# Designing a minibinder against a Lentilactobacillus lipoyl-binding domain

A glutamate stands out on one strand of the target, a negative charge among threonine, phenylalanine and valine neighbours. The target is a lipoyl-binding domain-containing protein from Lentilactobacillus, and the 75-residue minibinder lays two helices across this site.

Target sequence: MADKADDSKYLWEEKTSEGHTRIGLNDLARGEIGQVTFAEFPEKMTELSAGDPMLSFEGAKAVTEIHSPMSGKVAKVNSDLIEHPELLNEDNRDKTWIVELF

Starting binder sequence: SREEAVKRLKKIRRAFIRSVVAALPDTEEGEDFVVASAKELMEIIRETPDPAEALRAMERAMERIREGVRRIANQ

Predicted starting complex, target first:
Amino acid sequence: MADKADDSKYLWEEKTSEGHTRIGLNDLARGEIGQVTFAEFPEKMTELSAGDPMLSFEGAKAVTEIHSPMSGKVAKVNSDLIEHPELLNEDNRDKTWIVELF
Amino acid sequence: SREEAVKRLKKIRRAFIRSVVAALPDTEEGEDFVVASAKELMEIIRETPDPAEALRAMERAMERIREGVRRIANQ
């Protein structure tokens, strides 16, 4: 059995009109990390396997990575998180999404 | 290169901030201190063009931050 990280309890998933799966942070994750001060995507993130890191971030209560709950090719990432990591603290899926997979 | 040096400085910062988070209580004061510390170190990296100078400034800031951690953790 795989020993990969399973962060699915910290994530929401949503199908887009294009058939992609959008993945983002839920309220449990926000409560455990606190105020987010820094975020960074892994280099060359074009495809993910379940358990792969998809975002590193720092908050007032934790410094950690969040891992993909599934495998897929990366359609796009929320690049706004680099300059505006505090978007992860909002309760708004248009701001708290990380990646879209197909 | 400067890009490689900045990457190393960010790794040093991340490891240090992780240690600060681990050392502080989960209180408003501790959380505020983590946020302020993380922002201060990132600003040094962003605003100091010479990596050697940035490292020295970070080291001075980290020493002050460690003192703050000890003060808060001993309350």

All structures and binding effects described here are computed predictions, and none was measured in a laboratory. Each variant makes one or two swaps in the binder, starting from the best design so far.

## Helix 1 and its neighbours on helix 2

Problem: Binder R14 rests against target V63 and hydrogen-bonds to the backbone of target T64. How does R14->Q rate as a change to binding?

Solution: Beneficial, the prediction says, and the swap is carried forward. Q14 keeps the V63 contact and trades the backbone bond for one to target E58. The shorter amide may be better placed to reach that glutamate.

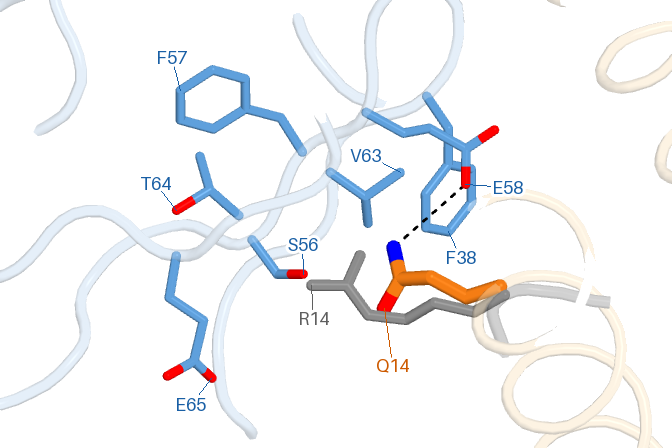
R14->Q, with the old side chain in gray, the new one in orange and target residues, including E58, V63 and T64, in blue. In every panel, a dashed line is a polar contact in that particular model; some don't hold up in repeat predictions, and the text doesn't count them.

Problem: Binder I17 only grazes target E58 and V63, and binder K39 grazes target Q35. What happens to affinity with I17->K and K39->R?

Solution: Predicted affinity falls sharply, and no reliable binding arrangement emerges. Burying a lysine beside the nonpolar V63 could be costly, but the two swaps cannot be judged separately.

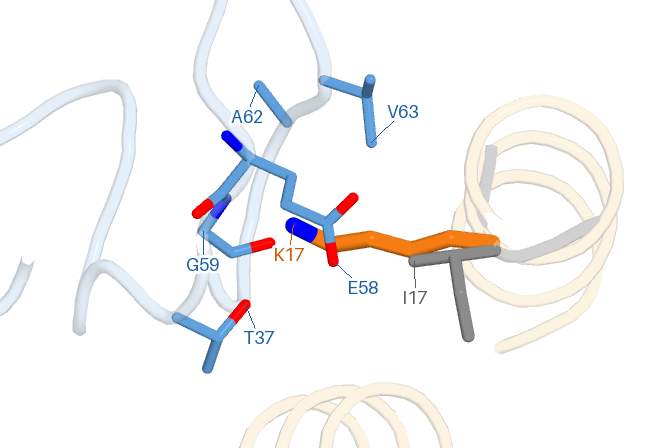
I17->K, laid onto the earlier design's pose, near target E58 and V63.

Problem: Binder R18 touches target V63 and hydrogen-bonds to its backbone, while binder E31 lies against target A60 and K61. What is the expected outcome of R18->V with E31->Y?

Solution: Probably diminished binding. V18 still touches V63 without the backbone bond, and Y31 meets the same loop residues. Either the shorter chain at 18 or the ring at 31 could be responsible.

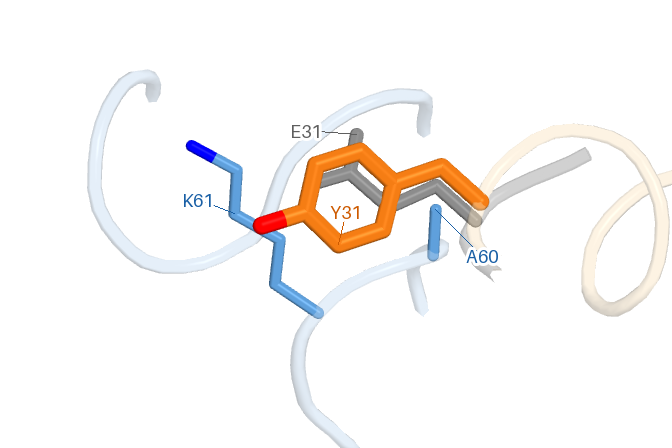
E31->Y beside target A60 and K61.

Problem: Binder V21 contacts target K61, and binder A38 contacts target T37. After V21->I and A38->E, does binding go down?

Solution: No, predicted binding goes up, and both swaps are kept. I21 now also reaches target A62. E38 hydrogen-bonds to T37 and presses against target T37, F38 and E58. Elsewhere, binder K10 gains a salt bridge to target E40, and binder I17 and K39 settle against target V63 and F38, respectively. Together these gains seem to outweigh placing two glutamates close together.

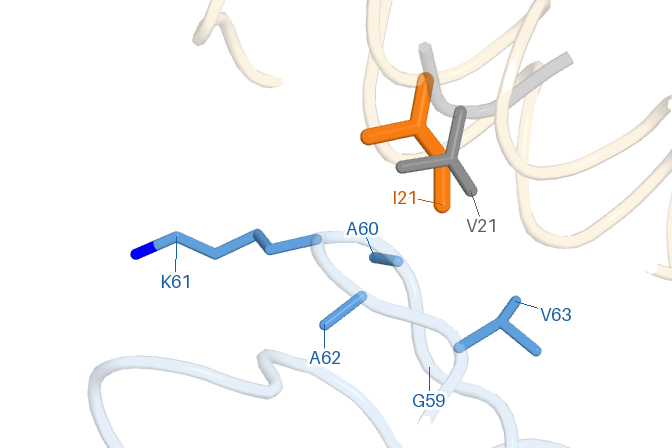
V21->I near target K61, A62 and V63.

## The centre of the interface

Problem: Binder E38 hydrogen-bonds to target T37 and sits against target F38 and the like-charged E58. Is E38->K likely to reinforce the interaction?

Solution: No, it is predicted to undermine it severely, leaving no dependable model of the complex. An opposite charge looks attractive beside E58, but lysine may be too long here, and its side chain cannot accept a hydrogen bond from T37.

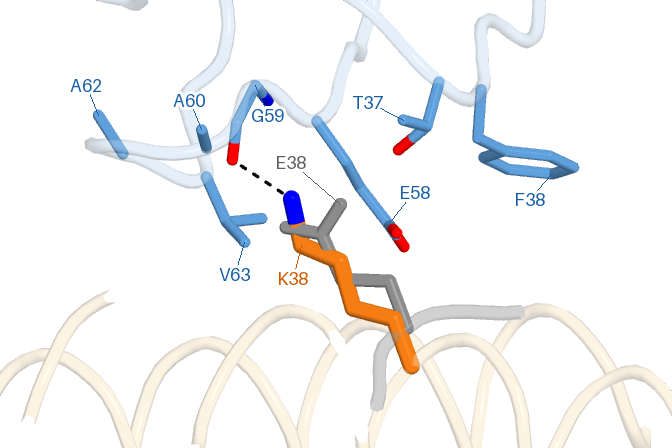
E38->K among target T37, F38 and E58.

Problem: Binder I17 now leans on target V63. Is I17->T an upgrade?

Solution: No, a predicted downgrade. T17 still touches V63, but binder E38 loses its packing against target E58, and binder K39 and R46 lose theirs against target F38. A smaller, more polar side chain may change how the helices sit.

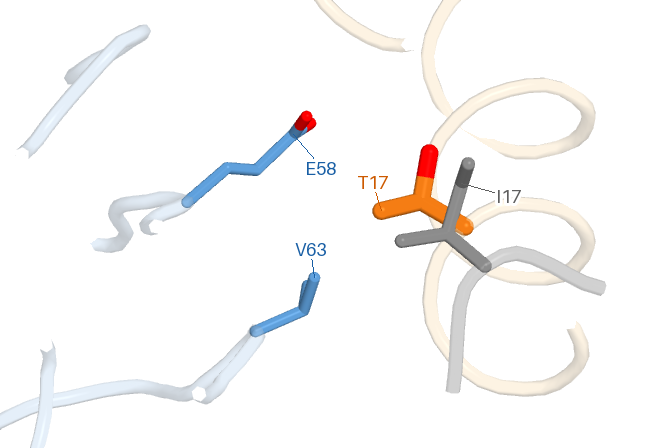
I17->T next to target E58 and V63.

Problem: Binder E38, within helix 2, contacts target T37, F38 and E58. How does E38->P rate?

Solution: Very harmful, most likely, as the binder can no longer be placed with confidence. Proline lacks the backbone NH that a helix relies on, so it probably distorts helix 2 as well as removing the bond to T37.

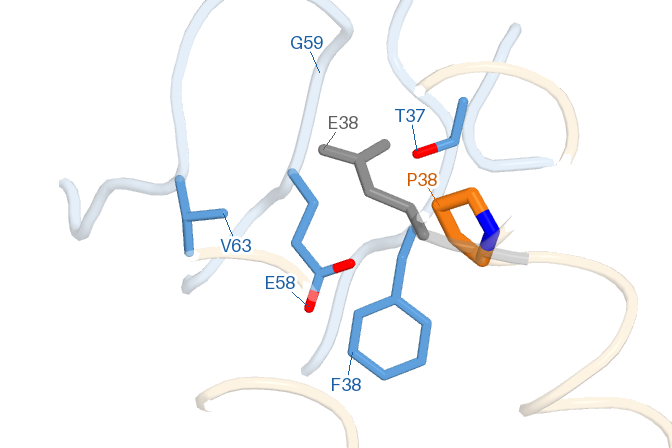
E38->P facing target T37, F38 and E58.

Problem: Binder V34 sits against target A60. What happens to affinity when V34->F is introduced?

Solution: Modelled affinity drops steeply, and the binder's position becomes uncertain. A space that suits valine probably cannot hold a phenyl ring without pushing the target loop away.

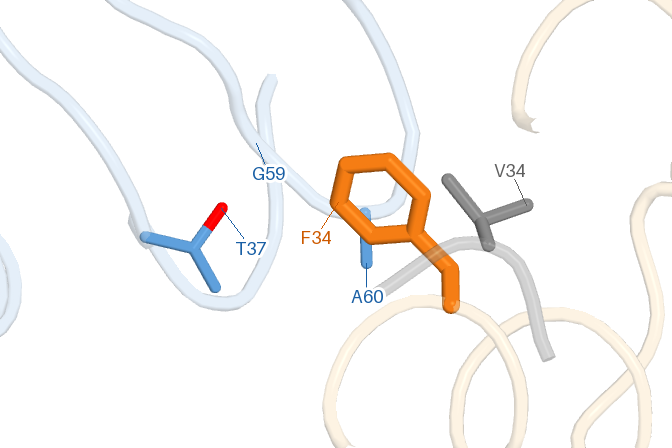
V34->F near target T37, G59 and A60.

Problem: Binder M42 lies on the ring of target F38. What is the expected outcome of M42->Q?

Solution: Probably much improved binding, and this variant becomes the best design so far. Q42 keeps the F38 contact, touches target T37 and hydrogen-bonds to target T37 and E58. Binder R13 and Q14 close in on E58, and binder E38 bonds to the backbone of target G59, although binder K39 and R46 leave F38. Glutamine is about as long as methionine, and its amide likely helps by satisfying polar groups beside the ring.

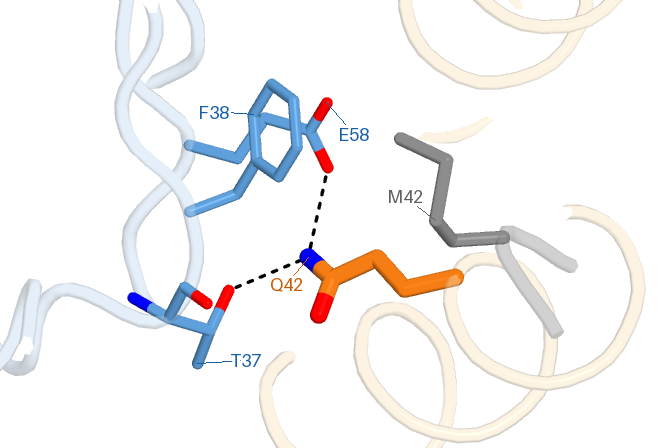
M42->Q with target T37, F38 and E58.

## Around the target's loop and strands

Problem: Binder E31 rests on target A60 and K61. After E31->F, does binding go down?

Solution: Yes, predicted binding goes far down, with no trustworthy placement of the binder. A bulky, nonpolar ring may fit poorly against this loop, which would also agree with the earlier variant containing Y31.

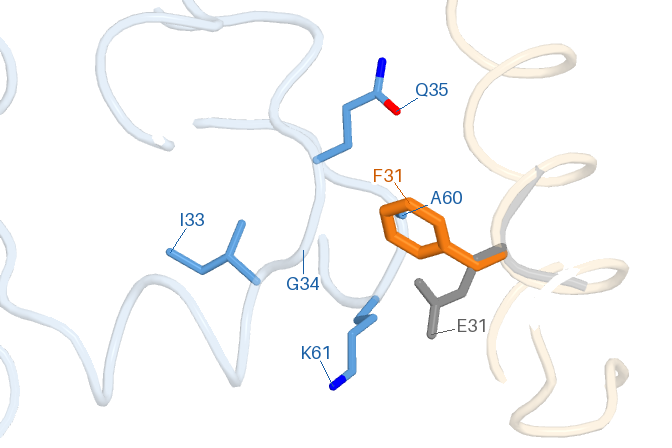
E31->F, laid onto the earlier design's pose, near target Q35, A60 and K61.

Problem: Binder K39 now touches target T37. Is K39->H likely to reinforce the interaction?

Solution: No, the predicted interaction is left about as it is, so K39 stays. H39 also touches T37, while binder E38 loses its bond to the backbone of target G59. Neither that bond nor the lysine appears essential.

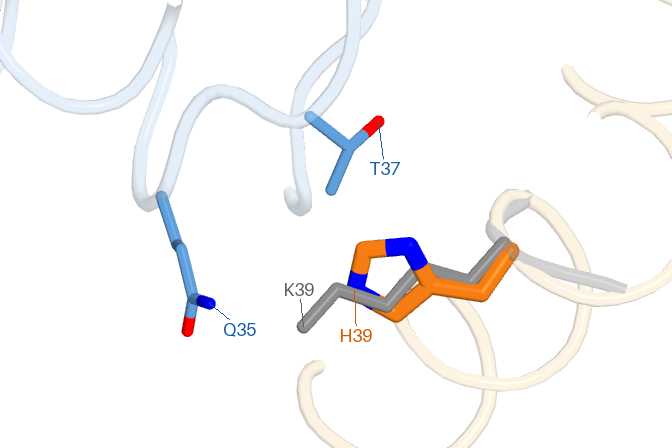
K39->H beside target Q35 and T37.

Problem: Binder R13 lies against target E58 and forms a salt bridge with it. Is R13->K an upgrade?

Solution: No, it is computed to be a downgrade. K13 keeps the contact and the salt bridge, but binder Q14 no longer packs against E58. Charge alone seems insufficient, perhaps because arginine's broad, flat tip holds a carboxylate in better geometry.

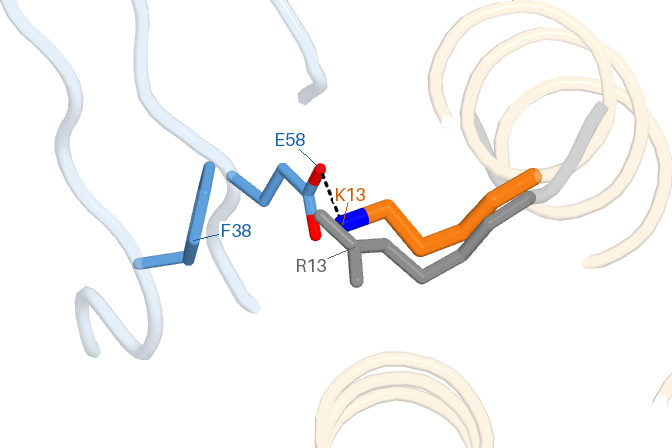
R13->K near target F38 and E58.

Problem: Binder E31 contacts target A60 and K61, while binder S37 has no lasting contact with the target. How do E31->Q and S37->A rate together?

Solution: Neutral, most likely, and neither is carried forward. Q31 makes the same loop contacts, and A37 stays clear of the target. Unless the swaps offset each other, position 31 does not need a negative charge.

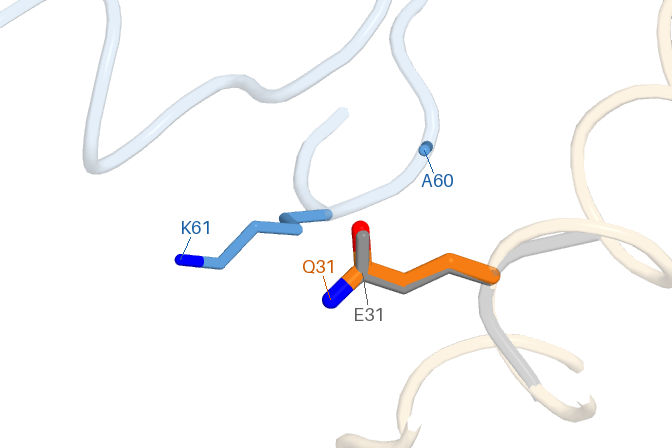
E31->Q against target A60 and K61.

## The binder face over target E58 and V63

Problem: Binder I17 and R18 both touch target V63, and R18 also bonds to its backbone. What happens to affinity with I17->T and R18->F?

Solution: Predicted affinity falls a long way, and the complex cannot be modelled reliably. I17->T was already unfavorable alone in an earlier design. The ring at 18 may add crowding, though its share is not isolated.

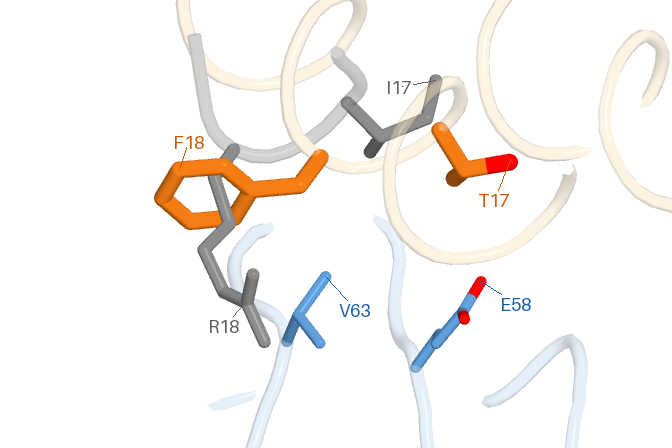
R18->F and I17->T near target E58 and V63.

Problem: Binder R13 pairs with target E58 through packing and a salt bridge. What is the expected outcome of R13->V?

Solution: Probably greatly diminished binding. V13 hardly reaches E58, binder Q14 loses its hydrogen bond and packing there, and binder E38 loses its bond to target G59. The arginine likely supports the surrounding polar network as well as supplying a charge.

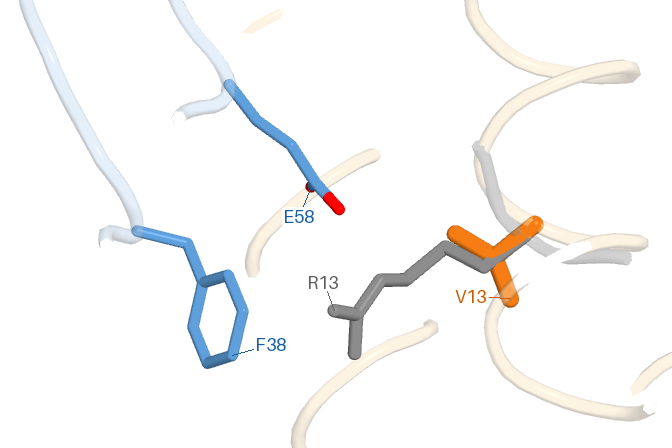
R13->V with target F38 and E58.

Problem: Binder R18 meets the side chain and backbone of target V63, and binder E31 meets target A60 and K61. After R18->G and E31->N, does binding go down?

Solution: Yes, modelled binding goes down sharply. G18 scarcely meets V63, N31 reaches only A60, and binder R13 loses its packing against target E58. Glycine may loosen helix 1 and asparagine may be too short for the loop, but neither can be blamed alone.

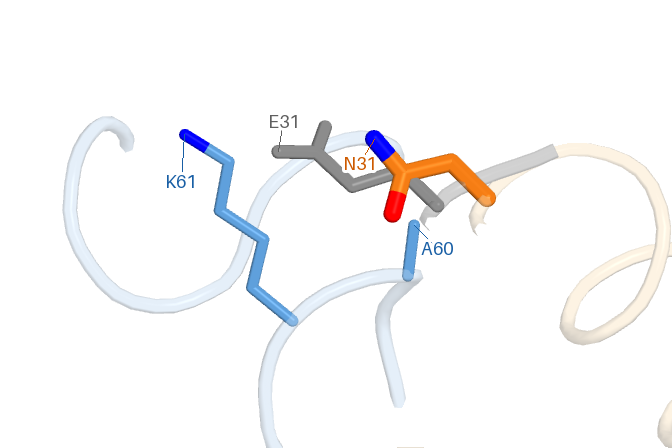
E31->N beside target A60 and K61.

Problem: Binder R18 lies along target V63 and hydrogen-bonds to its backbone. Is R18->S likely to reinforce the interaction?

Solution: No, predicted binding stays about level, and R18 is retained. S18 only brushes V63, so the contacts do not explain the result. The backbone bond appears dispensable, which suggests that the paired variants involving position 18 suffered for other reasons.

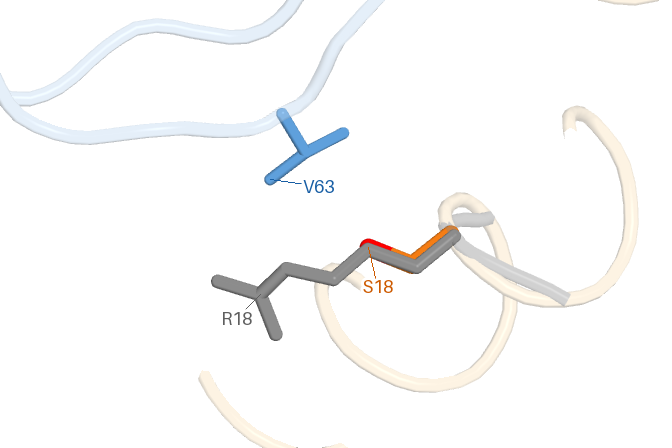
R18->S next to target V63.

## The whole interface

The best design overall carries R14->Q, V21->I, A38->E and M42->Q. It is predicted to bind far better than the starting design, and its interface is modelled with confidence.

Final binder sequence: SREEAVKRLKKIRQAFIRSVIAALPDTEEGEDFVVASEKELQEIIRETPDPAEALRAMERAMERIREGVRRIANQ

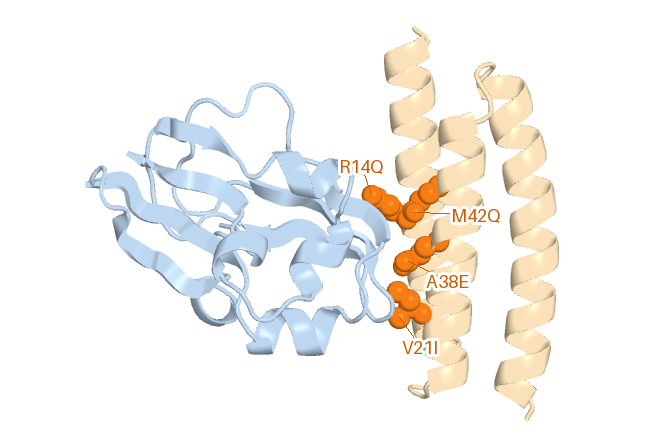
The final complex, with the target in pale blue, the binder in pale orange and the side chains that differ from the start as orange spheres.

The predictions favor a polar network around target E58 and T37. Binder position 13 does best with arginine, as lysine fares worse and valine far worse. Glutamine is favored at 14 and especially at 42, each supported by a single swap. Glutamate at 38 hydrogen-bonds to T37 despite the nearby negative charge, although its benefit cannot be separated from that of isoleucine at 21.

Around this network, the predictions favor aliphatic side chains of modest size: binder I17 on target V63, I21 on target K61 and A62, and V34 on target A60. Binder position 31 appears to suit glutamate or glutamine, which reach both A60 and K61. Binder K7 and K10 form salt bridges to target E43 and E40, and binder V35 touches target Q35, T37 and A60, but no variant tests these positions. There is some freedom at binder 18, which tolerates serine, and at 39, which tolerates histidine.

In the binder, the predictions disfavor phenylalanine at 31 or 34, lysine or proline at 38, and threonine at 17. Lysine at 17, glycine, valine or phenylalanine at 18, and tyrosine or asparagine at 31 are also suspect, though each appears only alongside another swap.